A methionine on an exposed helix marked the binding site on HPr, the bacterial phosphocarrier protein. Other methionines lay beside it, and the site also took in a histidine-bearing loop and an acidic loop. Variants of a nanobody (VHH) were compared against this surface, each made by editing the current lead. All structures and binding effects described here were computed, and none of the nanobodies was made or assayed.

Target sequence: MAERSVQIVNKHGLHARPAAEVVKAASRFKADITICRDDLEVNGKSIMGVMMLAAEFGATITLRATGPDADDALEALTTLVASRFGEA

Starting nanobody: ELQLVESGGGLVQAGGSLTVSCAASGRTSSIRVMGWSRQAPGKERELVAVIDNGGDTGMADTVKGRFTISRDNAKNTLYLQMNSLKPEDTAMYYCAARLLGSRSRVYWGQGTQVTVSG

This is the structural model for those sequences.
Amino acid sequence: MAERSVQIVNKHGLHARPAAEVVKAASRFKADITICRDDLEVNGKSIMGVMMLAAEFGATITLRATGPDADDALEALTTLVASRFGEA
Amino acid sequence: ELQLVESGGGLVQAGGSLTVSCAASGRTSSIRVMGWSRQAPGKERELVAVIDNGGDTGMADTVKGRFTISRDNAKNTLYLQMNSLKPEDTAMYYCAARLLGSRSRVYWGQGTQVTVSG
Repeated sequence: MAERSVQIVNKHGLHARPAAEVVKAASRFKADITICRDDLEVNGKSIMGVMMLAAEFGATITLRATGPDADDALEALTTLVASRFGEA
Repeated sequence: ELQLVESGGGLVQAGGSLTVSCAASGRTSSIRVMGWSRQAPGKERELVAVIDNGGDTGMADTVKGRFTISRDNAKNTLYLQMNSLKPEDTAMYYCAARLLGSRSRVYWGQGTQVTVSG
């Protein structure tokens, strides 16, 4: 099990479009991926779960991965968040 | 403080339809996302449907094509239209919401029971 905390840095946060990008990226990997914010843990491959996090600019989310490609999955997701999902 | 109150649950025959509602009051202008979860006896609570403040929706595969989530902004009311109901849809249905803000938590209603017989 691997774990990384990241901060949301795009202006509008984790709305539907960035949530779809997260699911797309996570789904490339065999690892089980869980994303956590405060009181909610969601499947990182589920658009409903990721949308329900509603993480805004400045919010911290925790990425957890378990499986053969867990480290690669965390690196990809961390990079995606850091790139602001291609937004401002 | 945001308050969520569900209603519309009841007993319905398999194949039937039912609409459950969630009335939101308080800090409703700050709502960022709303959704429906359900919990059957002995099971974990599971998300069923989500709608964000832009109107984009997500649905669980188990209810896709049968359930529809919608929101009436004038009434601050969230709806879940449930068609083609099956006995496995029997559960307590909970309204959930998150507000805009750095101290975000999920607000939950008290739930409304849906029972599908037959």

Residues were numbered sequentially along each chain, not by an antibody scheme. Initially, binder Val33, Leu47, Val50, Asp52 and Ala60 covered the patch formed by target Met48, Met51 and Met52. In CDR3, Arg98 formed a salt bridge with target Asp39 and hydrogen bonds to the backbone of Met52 and Leu53.

## Round 1

Ser102Asn+Arg105His altered CDR3, where the Ser102 backbone had hydrogen-bonded to target Glu56 and Arg105 had grazed target Asp39. The pair probably left the binder holding the target about as tightly, according to the prediction, and was not kept. Asn102 only brushed target Arg37, and His105 stayed marginal to Asp39, suggesting that the lost hydrogen bond contributed little.

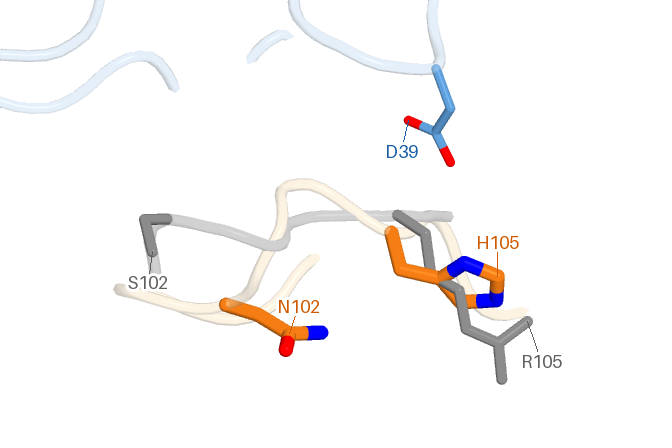
Ser102Asn+Arg105His near target Asp39, with the old binder laid onto the new pose, old side chains in gray, new ones in orange and target residues in blue. Dashes in these pictures mark polar contacts in a single prediction; a bond that most other predictions lack is treated as absent in the text.

## Round 2

Asp52Ser+Gly101Tyr+Ser102Glu replaced a CDR2 aspartate resting on target Met51 and two CDR3 residues whose backbones bonded to target Glu56. Predicted binding was reduced, and the starting design remained the current lead. The variant could not be placed with confidence, so contacts offered no explanation and no single edit could be blamed.

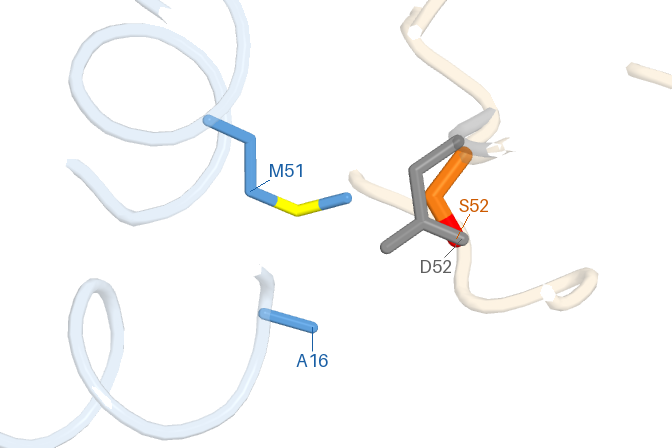
Asp52Ser beside target Ala16 and Met51.

## Round 3

Ala96Pro+Leu100Asp changed CDR3 residues that had lightly touched target Met52 and Glu56, respectively. The computed result read as no real difference in affinity, and the edits were set aside. Pro96 settled against Met52, Asp100 made no lasting contact, and binder Arg32 gained a hydrogen bond to the backbone of target Ala54. These changes were presumably minor or offset one another.

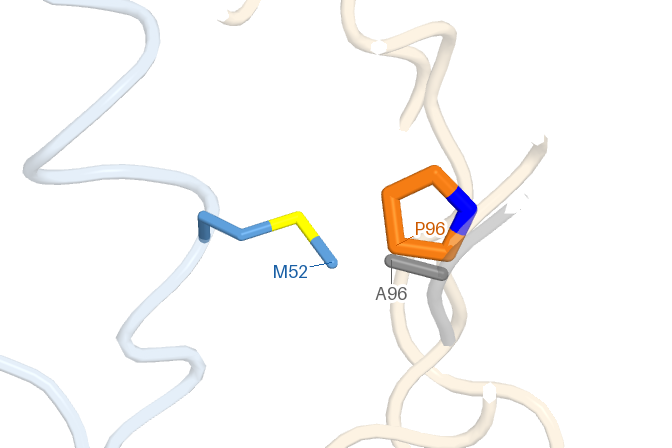
Ala96Pro beside target Met52.

## Round 4

Gly54Phe+Asp56Gly+Ala96Phe spanned two loops. In CDR2, Gly54 had lacked a steady partner and Asp56 had rested on target Ala16; in CDR3, Ala96 had just reached target Met52. By the model's reckoning, the variant was a far stronger binder than the current lead, which it replaced.

Phe54 lay against target His12 and His15, while Gly56 only skimmed Ala16 and Met51. Phe96 and framework Trp108 now covered target Met52 in place of binder Val33 and Val50, and binder Ala60 left target Met48. Aromatic rings pair well with histidine rings and methionine sulfur, which plausibly explained the gain, although the individual edits were not separated here.

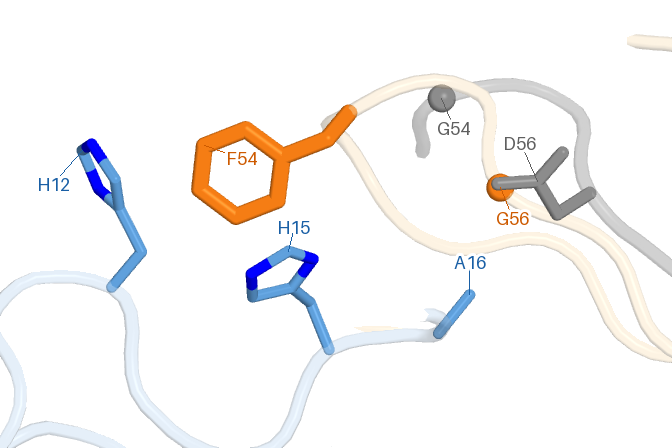
Gly54Phe+Asp56Gly with target His12, His15 and Ala16.

## Round 5

Arg32Leu+Phe54Thr replaced a CDR1 arginine, which had touched target Ala54 and bonded to the His12 backbone, and the ring lying on target His12 and His15. Predicted affinity increased, and both edits were carried forward.

Leu32 kept the Ala54 contact, while Thr54 retained only His15. In CDR3, Arg98 gained a hydrogen bond to the target Met52 backbone, Arg103 a salt bridge with target Asp38, and Ser104 a hydrogen bond to target Asp39. A nonpolar partner for Ala54 and a better-seated CDR3 may both have helped, but the result did not show that each edit was beneficial.

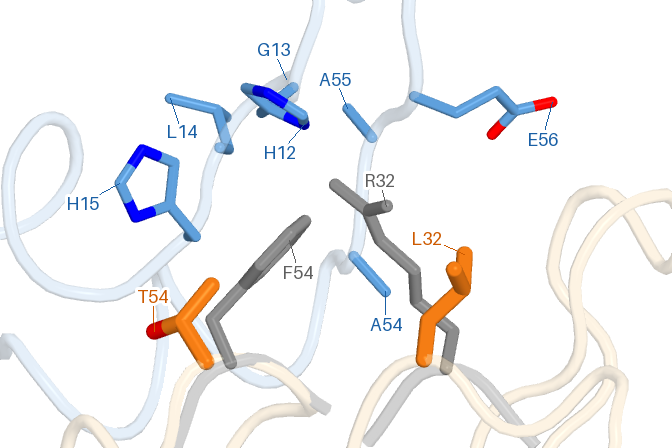
Arg32Leu+Phe54Thr with target His12, His15, Ala54 and their neighbors.

## Round 6

Gly58Leu+Met59Tyr fell in CDR2, where Gly58 had skimmed target Ile47, Met48 and Met51, and Met59 had grazed Met48. So edited, the binder was expected to bind far less strongly, and the current lead stood. No reliable pose emerged. A leucine may not have fitted where glycine approached the helix, though the tyrosine could also have been responsible.

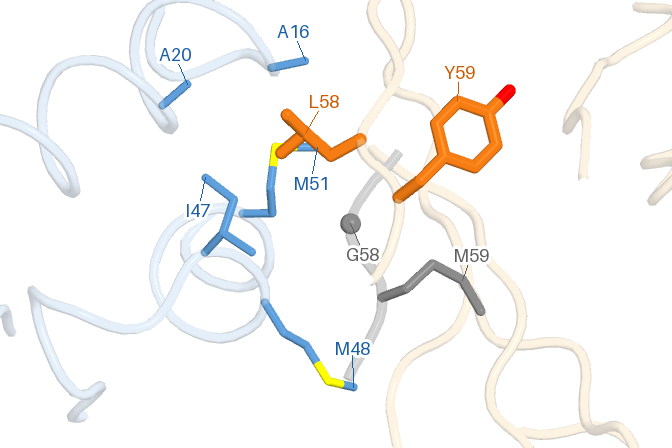
Gly58Leu+Met59Tyr with target residues including Ile47, Met48 and Met51.

## Round 7

Leu32Trp enlarged the CDR1 side chain resting on target Ala54. In the prediction, it left the binder holding the target much less tightly, and it was dropped. Trp32 spread over target Ala54, Ala55 and Glu56, and binder Arg98 moved onto target Met52 and away from the like charge of Arg37. However, binder Val33 lost Ala54, and Arg103 lost its salt bridge with target Asp38. The bulky indole probably won its extra contact by displacing its neighbors.

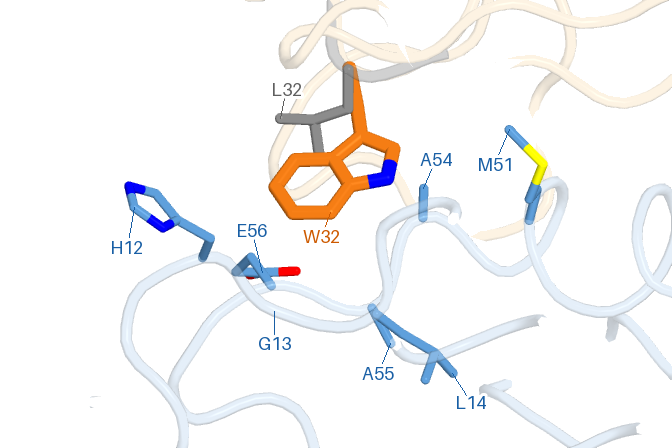
Leu32Trp with target residues including Ala54, Ala55 and Glu56.

## Round 8

Asp52Ala trimmed a CDR2 side chain that had lain against target His15 and Met51 and hydrogen-bonded to the Ala16 backbone. Modelled binding was sharply reduced, so the aspartate stayed. Ala52 scarcely reached Met51, and renewed contacts of binder Val33 and Ala60 with the target methionines did not compensate. A carboxylate can accept a hydrogen bond from a backbone amide whereas a methyl group cannot, making loss of this anchor a likely cause.

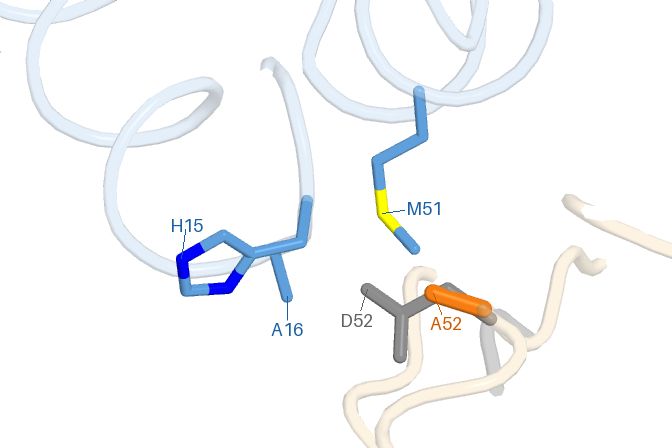
Asp52Ala with target His15, Ala16 and Met51.

## Round 9

Asp52Asn+Phe96Tyr turned the carboxylate bonded to target Ala16 into an amide and added a hydroxyl to the ring on target Met52. The calculation pointed to a large loss in affinity, and neither edit was kept. Without a dependable pose, the cause remained open. Position 52 may have needed its charge, or the hydroxyl may have been poorly accommodated in nonpolar surroundings.

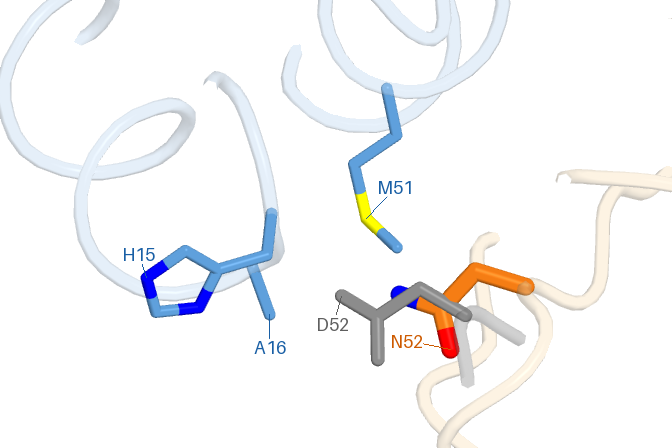
Asp52Asn with target His15, Ala16 and Met51.

## Round 10

Val50Phe+Thr54Tyr put aromatic rings into CDR2, where Val50 had sat against target Met48 and Met51, and Thr54 against target His15. The model rated the variant a much weaker binder than the current lead, which was retained. Its placement was uncertain. Crowding of the methionines by Phe50 was plausible but could not be distinguished from an effect of Tyr54.

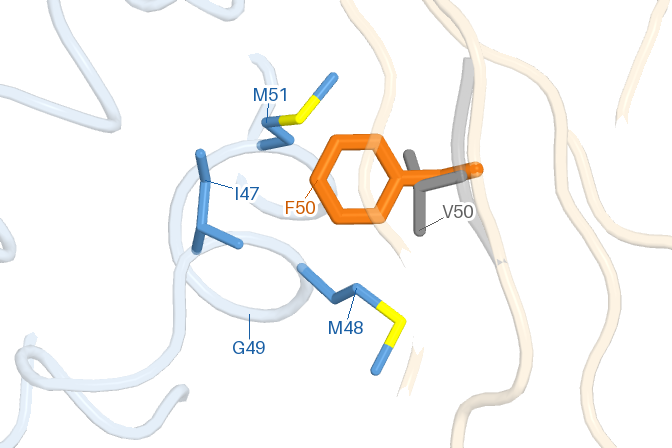
Val50Phe near target Ile47, Met48 and Met51, with the variant laid onto the earlier design's pose.

## Round 11

Asp52His+Gly58Met replaced the aspartate engaging target His15, Ala16 and Met51, along with the glycine skimming the methionine-rich helix. Computed affinity fell steeply relative to the current lead, and the variant was discarded. No trustworthy pose was obtained. Both edits added bulk close to the target, and either might have prevented CDR2 from seating.

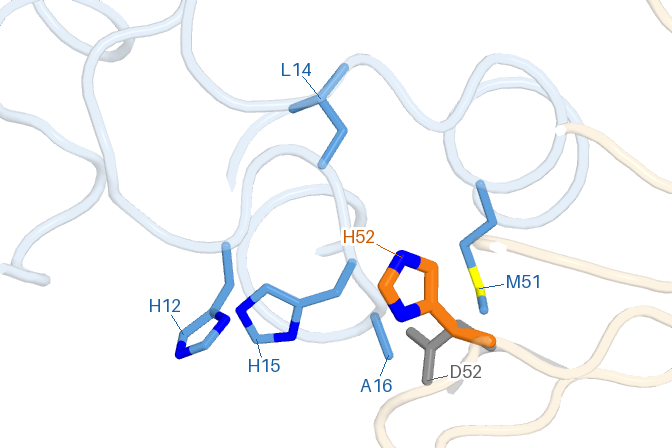
Asp52His with target residues including His15, Ala16 and Met51.

## Round 12

Asp52Ala+Val106Thr removed the carboxylate bonded to target Ala16 and placed a polar group where CDR3 had contacted target Leu40 and Met52. With these edits, the binder was predicted to bind far less strongly, and the current lead was unchanged.

Ala52 merely grazed Ala16 and Met51, as Thr106 did Met52. Binder Arg98 gained packing against target Met52 and Leu53, and Ser104 exchanged its bond to target Asp39 for a backbone hydrogen bond with Asp38. Binder Arg103 lost its salt bridge, and Val33 left target Ala54. Since Asp52Ala alone had been very costly, the effect of Val106Thr could not be judged.

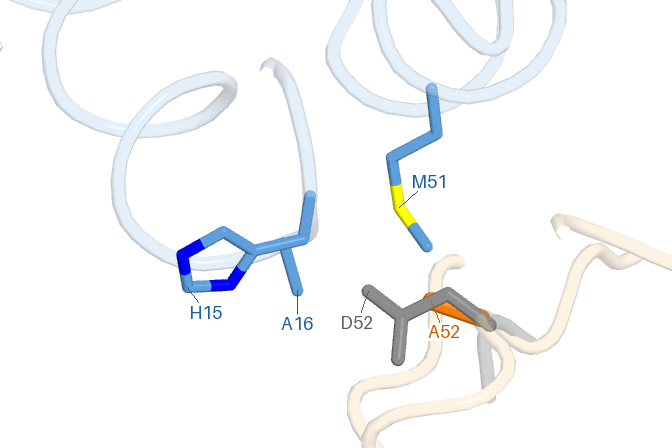
Asp52Ala beside target His15, Ala16 and Met51.

## Round 13

Gly56Val+Thr57Leu+Arg103Tyr changed two CDR2 residues in glancing contact with target Ala16 and Met51. It also replaced the CDR3 arginine that had made a backbone hydrogen bond to target Arg37 and a salt bridge with Asp38. The edits left the modelled binder much less tightly bound and were not adopted.

Val56 pressed on Ala16, Leu57 had no stable partner, and Tyr103 only brushed Arg37 and Asp38. Binder Asp52 and Thr54 both lost target His15, although Gly101 bonded to target Glu56 and Ser104 to Asp38. Loss of the charge pair or a displaced CDR2 could each have contributed.

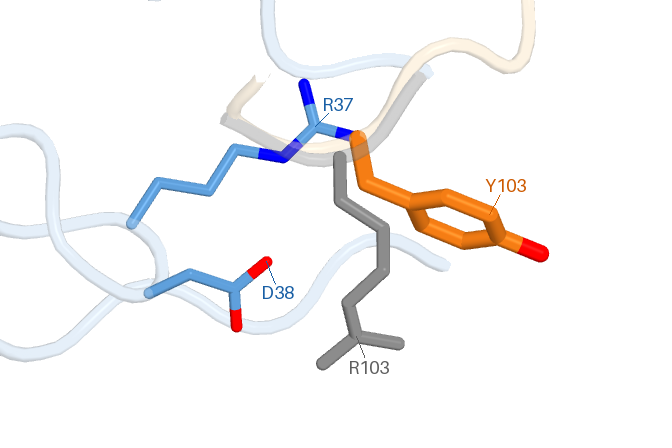
Arg103Tyr beside target Arg37 and Asp38.

## Round 14

Thr54Phe returned a phenyl ring to the CDR2 position touching target His15. Predicted binding improved, and the variant became the current lead. Phe54 reached both His12 and His15, while binder Asp52 gave up its His15 contact. The broad ring probably covered the histidines better than threonine could. This design differed from that of round 4 only by Arg32Leu, implying that the leucine had supplied the gain in round 5.

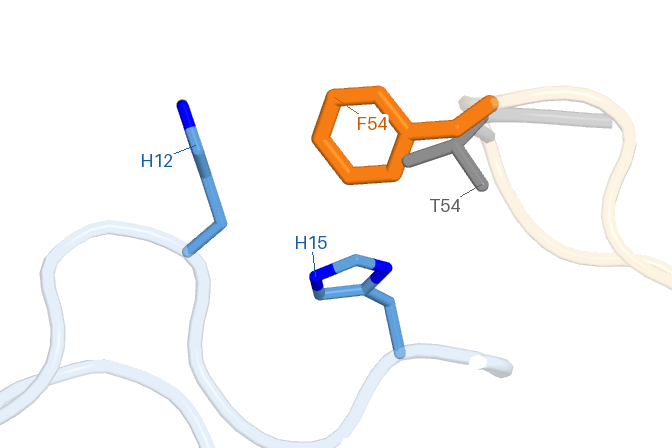
Thr54Phe with target His12 and His15.

## Round 15

Ser104Pro replaced a CDR3 serine that had hydrogen-bonded to target Asp39 and rested on Leu40. The prediction read as a large loss in affinity, and the serine was kept. Pro104 made no persistent contact, and neighboring Arg103 lost its bonds to target Arg37 and Asp38. Proline lacks a hydroxyl and an amide hydrogen and restricts the backbone, so it probably unseated this stretch of the loop.

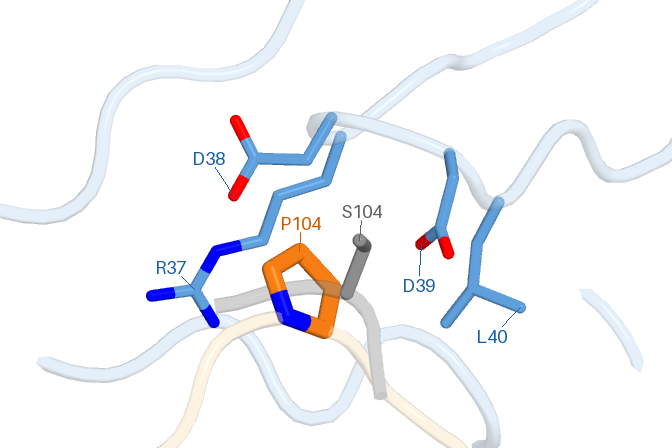
Ser104Pro with target Arg37, Asp38, Asp39 and Leu40.

## Round 16

Thr57Val exchanged a hydroxyl for a methyl group at a CDR2 position that had lightly touched target Ala16 and Met51. By the model's estimate, the variant was about as good a binder as the current lead, which stayed in place. Val57 made the same faint contacts, suggesting that the hydroxyl mattered little.

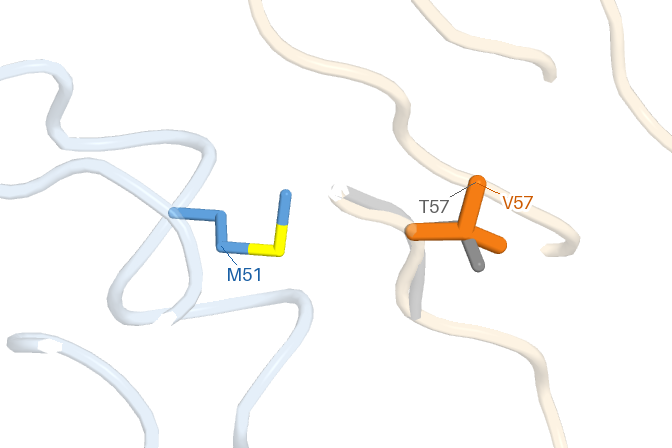
Thr57Val beside target Met51.

## The final design and the preferences of the site

The best design was that of round 14, which carried Arg32Leu+Gly54Phe+Asp56Gly+Ala96Phe. It was predicted to bind far more strongly than the start, and its interface was modelled with confidence.

Final nanobody: ELQLVESGGGLVQAGGSLTVSCAASGRTSSILVMGWSRQAPGKERELVAVIDNFGGTGMADTVKGRFTISRDNAKNTLYLQMNSLKPEDTAMYYCFARLLGSRSRVYWGQGTQVTVSG

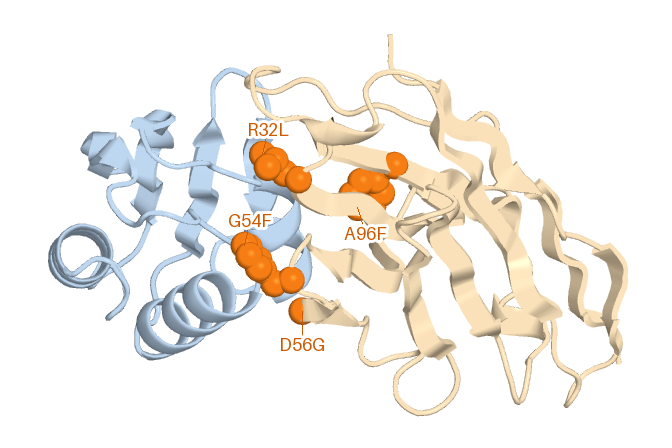
The whole final complex, with the target in pale blue, the binder in pale orange and side chains that differ from the start as orange spheres.

The predictions favored a nonpolar cover for target Met48, Met51 and Met52, supplied by binder Leu47, Val50, Phe96, Val106 and Trp108. Nearby, they preferred phenylalanine to threonine at binder position 54, against target His12 and His15, and leucine to arginine or tryptophan at position 32, against target Ala54. Binder Gly56 and Phe96 were supported only as part of a combination.

They also favored polar anchors around this core. Binder Asp52 bonded to the backbone of target Ala16, and Arg98 to that of target Met52 and Leu53, while binder Arg103 and Ser104 engaged target Asp38 and Asp39. Every variant that replaced Asp52 or lost the Arg103 salt bridge was predicted to bind more weakly.

The edits most clearly disfavored were alanine at binder position 52, tryptophan at 32 and proline at 104. Added bulk at 50, 56 or 58 and tyrosine at 96 were also suspect, though seen only alongside other edits. Overall, the predictions favored filling the nonpolar surface only as far as the surrounding hydrogen bonds and salt bridge could stay in place.